# Nanobody substitutions against a glutaredoxin-like protein from Sauria

Target sequence: MTENRTMIFCFLSRTVQLASASSLLGRLLCSASTNKPVLTLFTKVKKPCPLCDEAKEALEPYKRRFILQEVDITLPENSAWYHKYKYDIPVFHLNGRFLMKHQVDIQKFEDQLTKLEMHNDGNH

Starting nanobody: QVQLQESGGGLVQPGGSLRLSCAASGTTIRRNSMGWYRQAPGKERELVASISGRGRIYYAESVEGRFTISRDNVKNTLYLQMNSLKPEDTAMYYCRDYNTSSWGQGTQVTVSS

Predicted starting complex, target first:
């Protein structure tokens, strides 16, 4: 009875909800059912971001402990993020709050993951 | 207070070379991610080269093979060696320290015959 079954259920829930796989409700239900924090990476897709690539490599060992949400700051709907972060990417928010930028601070990230995991499991 | 001071720009003929320097004070750049940007009139600053805190190097496609980024941790200075310069390389060149979100004041590079 593993997180893989939770992930599979989360996919099915999103699919069943009117084939609206990207719906806000579907994403919120997926996050709640896995009990994993959401790490938002502000990045570029069409243009090179070498520090973004290095940062994602550094996060690879932790990928099962969070949900990665990538935001392409160059998309028209993200113009506010573009103006804020265009010279600072990669920028990371954890559960919607700024965490770190440029380089992954592994110790800070691991500490925050542990705090969130203990809070979510704190009744144990 | 963090300060970045660029130098080494100037007027050069096509095919020539320049070495830009960025002397840092108020921070130690050894483990910082650093970059060189350039800005032509009316355009946004564009990334030319970067070196991460772990030493990984990137070059923009337009300069790869011609430019070399390096740093001297004893002098606390970032360098950009620019060879085989072209008129398209004409711009104000800026040093960036990502970790402190600092910019230098820039140094002008002009490549013209």
């Amino acid at each position: 009875m593993t997180e893989n079954r939770t992930m599979i259920f989360c996919f099915l829930s999103r699919t069943v909800q009117l084939a609206s796989a990207s719906s806000l409700l579907g994403r919120l239900l997926c996050s709640a059912s896995t009990n994993k924090p959401v790490l938002t990476l502000f990045t570029k897709v069409k243009k090179p971001c070498p520090l973004c690539d290095e940062a994602k490599e550094a996060l690879e060992p932790y990928k099962r402990r969070f949900i990665l949400q990538e935001v392409d700051i160059t998309l028209p709907e993200n113009s506010a993020w573009y103006h804020k972060y265009k010279y600072d990417i990669p920028v990371f928010h954890l559960n919607g709050r700024f965490l770190m930028k440029h380089q992954v601070d592994i110790q800070k990230f691991e500490d925050q993951l542990t705090k969130l995991e203990m809070h979510n499991d704190g009744n144990h | 207070q963090v300060q970045l001071q660029e130098s080494g720009g100037g007027l050069v003929q096509p095919g020539g070379s320049l070495r830009l320097s960025c002397a840092a004070s108020g921070t130690t750049i050894r483990r910082n991610s650093m970059g060189w940007y350039r800005q032509a009139p009316g355009k946004e600053r564009e990334l030319v080269a970067s070196i991460s805190g772990r030493g990984r190097i990137y070059y923009a496609e337009s300069v790869e093979g011609r430019f070399t980024i390096s740093r001297d941790n004893v002098k606390n200075t970032l360098y950009l060696q620019m060879n085989s310069l072209k008129p398209e390389d004409t711009a104000m060149y800026y040093c960036r320290d990502y970790n402190t979100s600092s910019w230098g004041q820039g140094t002008q590079v002009t490549v013209s015959s």

The site combined the target's helical residues P50, L51, E54, E57 and Y82, strand residue K101, and loop residues P48, K86, Y87, D88, H102 and Q103. Numbering runs sequentially along each chain and follows no antibody scheme. All structures and effects here came from computational prediction, and real binding may differ.

Substitutions are in the nanobody, and each design was built on and compared with the best design so far.

## G53N

G53 in CDR2 only grazed the target's Q103. Predicted affinity rose with asparagine, and G53N was carried forward. The new amide hydrogen-bonded to Q103, probably supplying a polar partner that glycine could not offer.

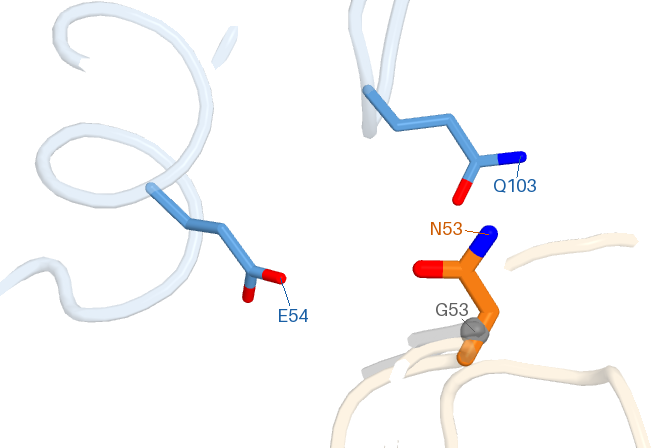
G53N near the target's E54 and Q103, with the old side chain in gray, the new one in orange and target residues in blue. The close-ups each come from a single predicted structure, whose polar contacts are dashed; only those that persist from model to model count as bonds in the text.

## Y98S

Y98 in CDR3 lay against the target's L51 and H102, and its backbone hydrogen-bonded to H102. Serine was predicted to impair binding severely. The complex could not be placed reliably, suggesting that the large ring helped seat CDR3.

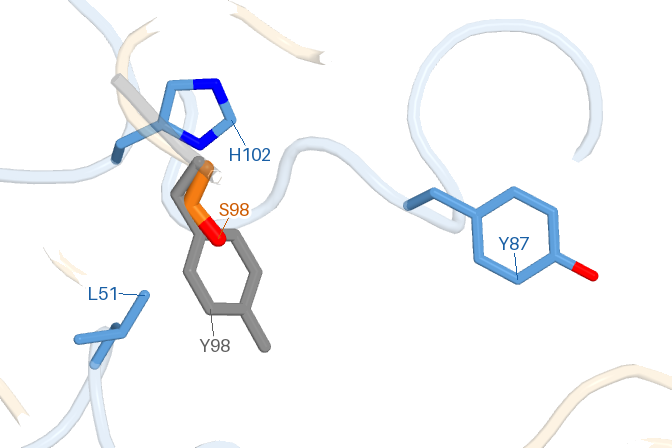
Y98S laid onto the earlier design's pose, with the target's L51, Y87 and H102.

## S52Y and N99D

S52 in CDR2 hydrogen-bonded to the target's E54, while N99 in CDR3 brushed Q103. Predicted affinity fell sharply with the pair. Y52 rested on the target's P50 and L51 without the E54 bond, and D99 hydrogen-bonded to Q103. The nanobody's S33 left L51 and also bonded to Q103. The bulky ring may have disturbed the fit, though this design could not separate the substitutions.

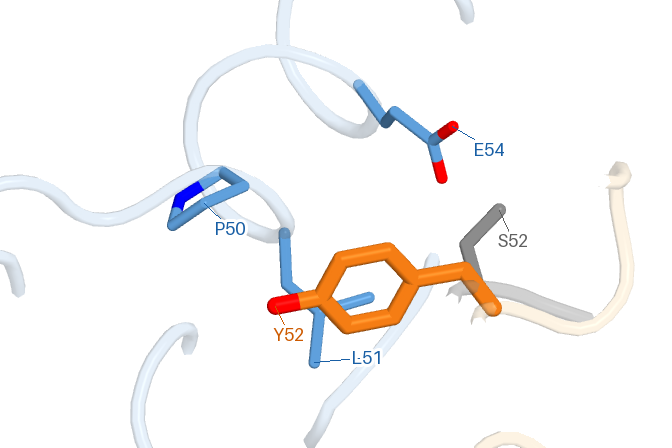
S52Y beside the target's P50, L51 and E54.

## N53R and S101T

N53 hydrogen-bonded to the target's Q103, and S101 in CDR3 sat lightly against D88, K101 and H102. Together, the substitutions greatly reduced predicted binding. R53 leaned on Q103 and hydrogen-bonded to the backbone of target V104, while T101 pressed against K101 and H102. The nanobody's S33 gained a hydrogen bond to Q103, and its R56 lost packing against E54. These contacts did not readily explain so large a drop.

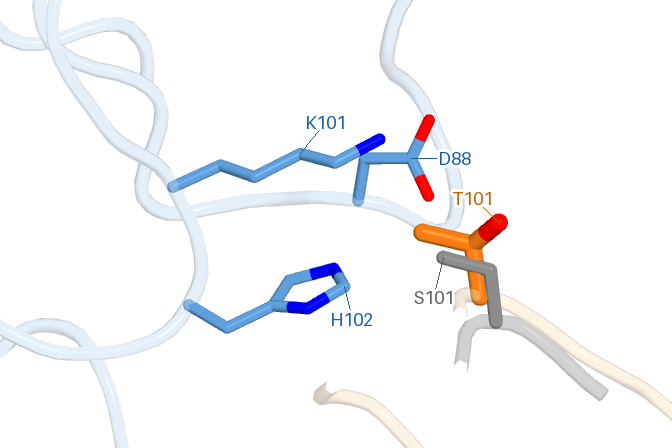
S101T beside the target's D88, K101 and H102.

## R56L and Y58I

In CDR2, R56 lay along the target's E54 and formed a salt bridge with E57, while Y58 covered P48 and P50. Predicted affinity decreased steeply, and no dependable pose emerged. Losing a charge suited to the acidic helix, a ring suited to the prolines, or both could have been responsible.

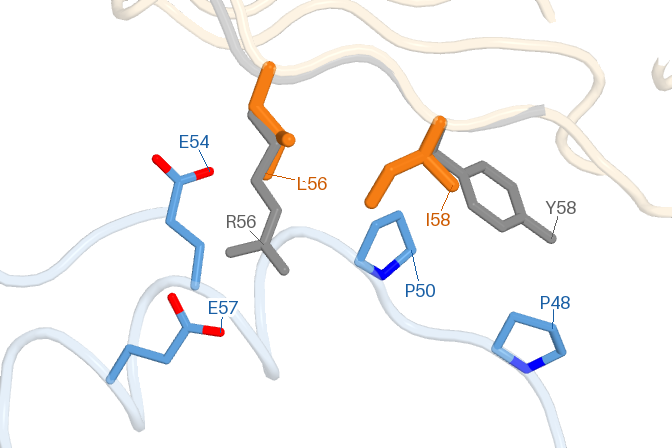
R56L and Y58I laid onto the earlier design's pose, with the target's P48, P50, E54 and E57.

## Y58G and Y98H

Y58 contacted the target's P48 and P50, and Y98 its L51 and H102. Replacing both was predicted to impair binding heavily. The binding arrangement became uncertain. Glycine left nothing to cover the prolines and histidine offered a smaller, more polar ring, so either change may have contributed.

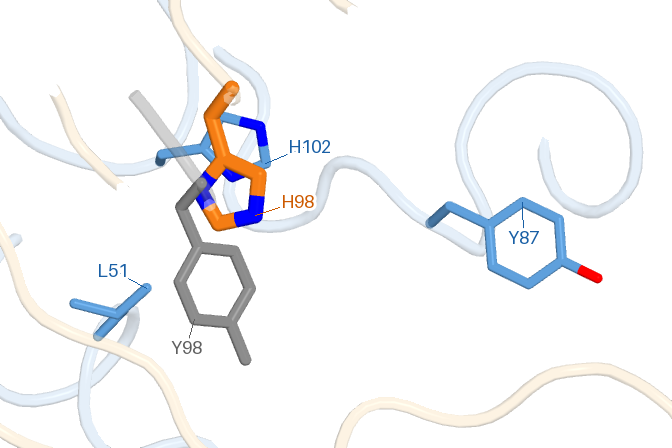
Y98H with the target's L51, Y87 and H102.

## Y58V and R96N

Y58 rested on the target's P48 and P50, while R96 in CDR3 formed a salt bridge with D88 and a hydrogen bond to the Y87 backbone. Predicted binding was much reduced, with no trustworthy pose. Valine lacks tyrosine's flat face and asparagine lacks arginine's reach and charge, making both plausible causes.

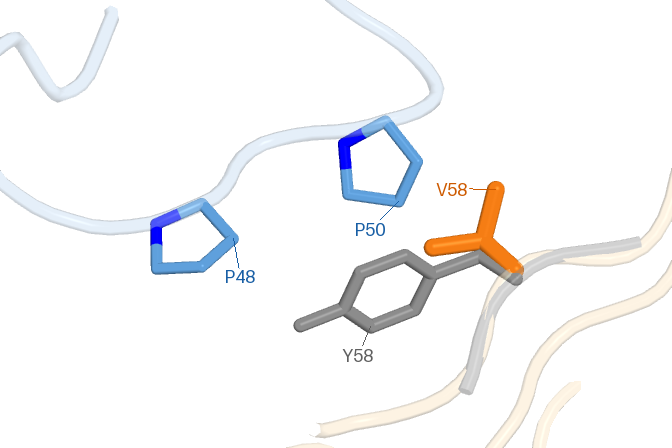
Y58V laid onto the earlier design's pose, with the target's P48 and P50.

## S52Y

Here S52, which hydrogen-bonded to the target's E54, was replaced on its own. Predicted affinity decreased, though less than when N99D accompanied it. Y52 packed against the target's P50, L51 and E54, while the nanobody's S33 again lost L51 and its N99 gained a hydrogen bond to Q103. The added packing apparently did not compensate for losing a small, well-placed hydroxyl.

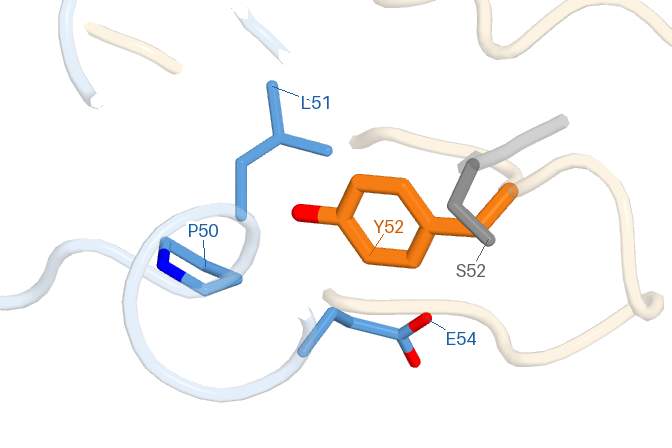
S52Y with the target's P50, L51 and E54.

## R96Y and S101H

R96 engaged the target's D88 and Y87 backbone, and S101 skimmed D88, K101 and H102. A large fall in predicted affinity followed. The complex had no reliable pose, perhaps because the salt bridge was gone or because the new rings crowded CDR3.

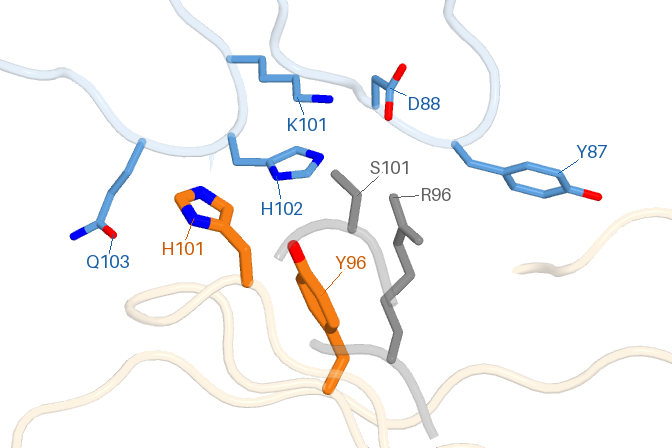
R96Y and S101H near the target's Y87, D88, K101, H102 and Q103.

## S52A and R96H

S52 bonded to the target's E54, and R96 to D88 and the Y87 backbone. This pair was predicted to impair binding severely. The nanobody's placement was again uncertain. Alanine has no hydroxyl, and histidine is shorter than arginine and mostly uncharged, so polar anchors were probably lost from both loops.

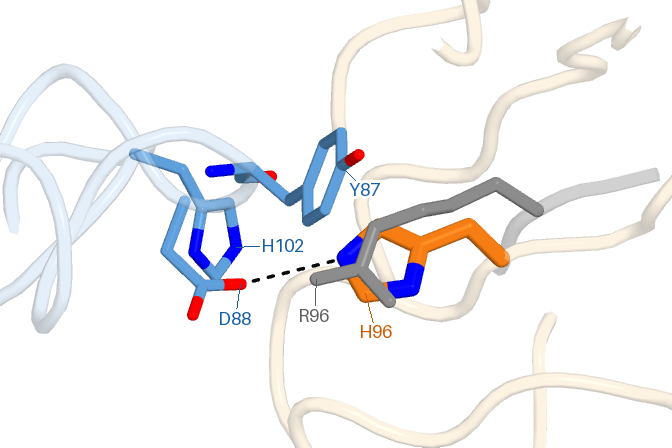
R96H near the target's Y87, D88 and H102.

## S50L and N53K

S50 in CDR2 made only slight contact with the target's P50, and N53 hydrogen-bonded to Q103. Predicted binding was improved, and both substitutions were carried forward. L50 settled against the target's L51, while K53 lay along Q103 without the hydrogen bond. Hydrophobic contact between the leucines was a plausible benefit, as was positive charge near the acidic helix, but neither substitution was tested alone.

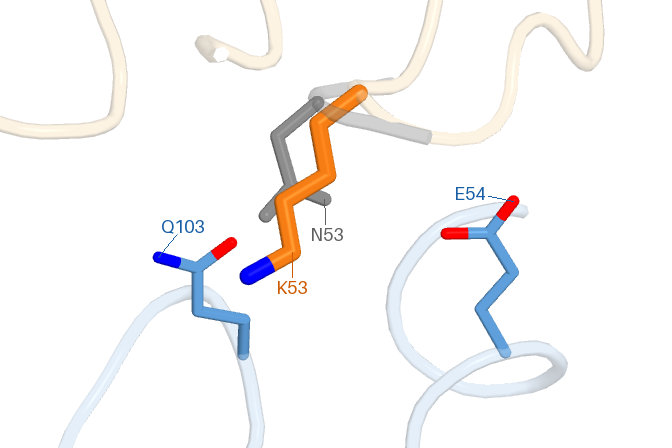
N53K near the target's E54 and Q103.

## Y98E

Y98 still packed against the target's L51 and H102. With glutamate, predicted affinity fell a long way. E98 touched L51 and made a backbone hydrogen bond to H102, but no longer packed against that histidine. A flexible, charged side chain was probably a poor substitute for a ring on this partly hydrophobic surface.

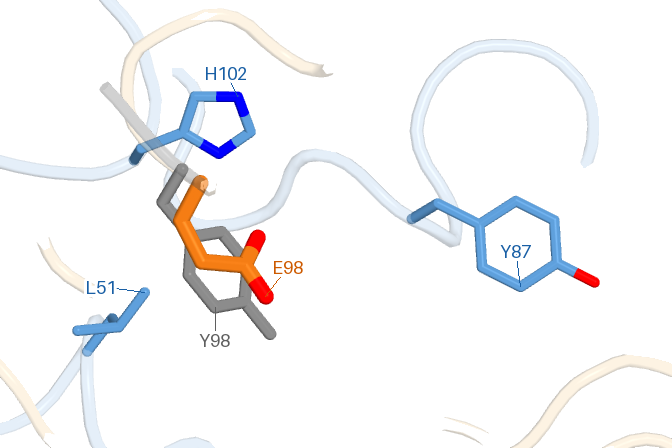
Y98E with the target's L51, Y87 and H102.

## N99D

N99 only grazed the target's Q103. Predicted binding was essentially unchanged by aspartate, which was not kept. D99 remained just as peripheral, which may explain the tolerance. Elsewhere, the nanobody's L47 gained packing against target P50, and its R96 lost packing against Y87.

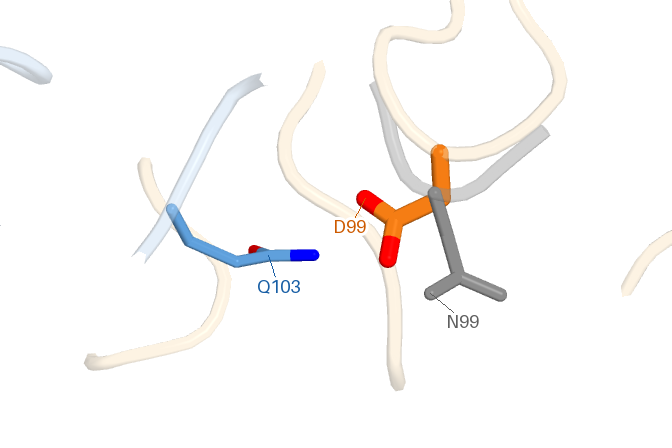
N99D near the target's Q103.

## K53N and Y98S

K53 lay along the target's Q103, and Y98 against L51 and H102. The combination was predicted to impair binding. N53 still packed against Q103, and S98 touched H102 and bonded to it through the backbone, but lost L51. The nanobody's R56 gave up its packing and salt bridge with target E54, which Y58 now touched. The missing ring was a likely contributor, given the earlier Y98S result.

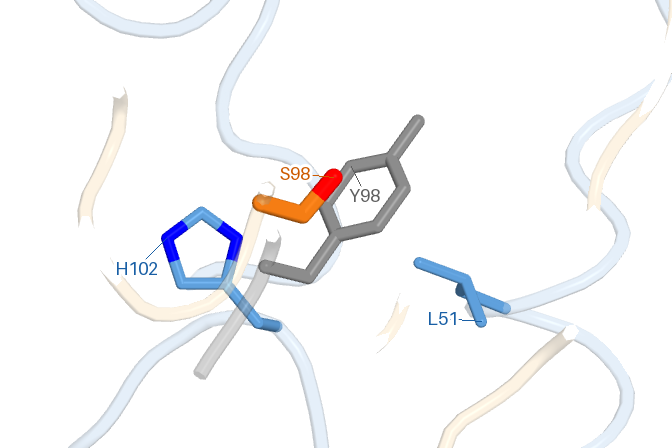
Y98S with the target's L51 and H102.

## S33R and R54P

S33 in CDR1 touched the target's L51, while R54 in CDR2 lay against E54 and formed a salt bridge with E57. Predicted affinity stayed about level, and the pair was not adopted. R33 packed against L51 and Q103, formed a salt bridge with E54 and hydrogen-bonded to Q103, whereas P54 made no lasting contact.

The nanobody's L47 gained contact with target P50, but K53 lost Q103, R96 lost its Y87 packing and S101 lost its bond to K101. Gains and losses may have cancelled.

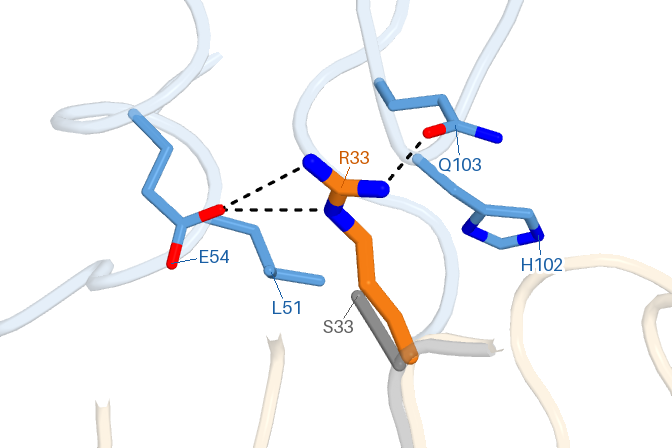
S33R with the target's L51, E54, H102 and Q103.

## Y98F and S101V

Y98 packed against the target's L51 and H102, and S101 by now hydrogen-bonded to K101 and H102. Predicted affinity decreased when both hydroxyls were removed. F98 preserved the ring's packing, while V101 touched H102 without either hydrogen bond. That pointed toward position 101, although a role for the tyrosine hydroxyl could not be excluded.

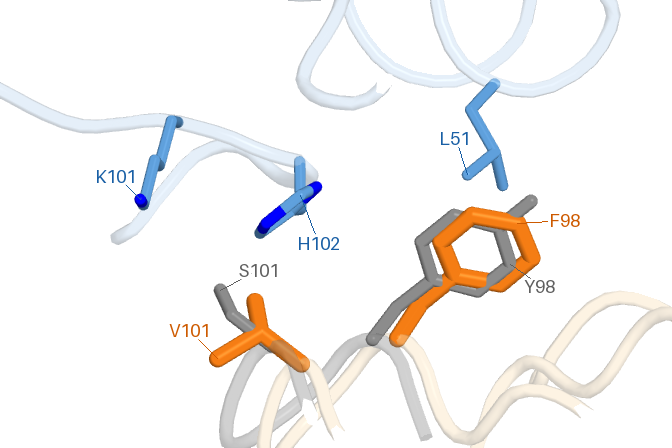
Y98F and S101V with the target's L51, K101 and H102.

## Overall best design and the target's preferences

The best design carried S50L and G53K, the latter reached through G53N. Its predicted binding was greatly improved over the start, with moderate confidence in the modelled interface.

Final nanobody: QVQLQESGGGLVQPGGSLRLSCAASGTTIRRNSMGWYRQAPGKERELVALISKRGRIYYAESVEGRFTISRDNVKNTLYLQMNSLKPEDTAMYYCRDYNTSSWGQGTQVTVSS

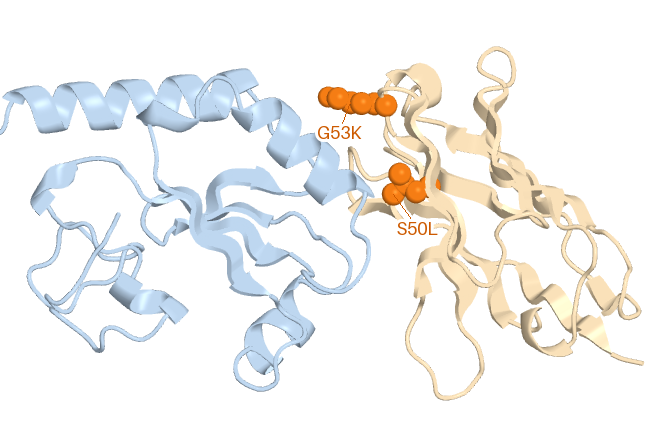
The whole final complex, with the target in pale blue, the nanobody in pale orange and side chains differing from the start as orange spheres.

The predictions favored tyrosine at nanobody position 98 against the target's L51 and H102, and a small hydroxyl at 52 for E54. They also favored keeping Y58 over the target's prolines, R56 at its acidic helix, R96 at D88 and S101 beside K101 and H102, although these were only changed in pairs. The nanobody's framework contacts went untested: E44 with target Y82 and K86, and R45 and W103 with Y87.

Predicted gains came in CDR2, from asparagine at 53 facing the target's Q103, then from lysine there together with leucine at 50 against L51. The clearest things to avoid were a small or acidic residue at 98 and a bulky ring at 52. Every pair that removed Y58 or R96 also sharply reduced predicted binding, and extra contacts alone did not ensure a higher predicted affinity.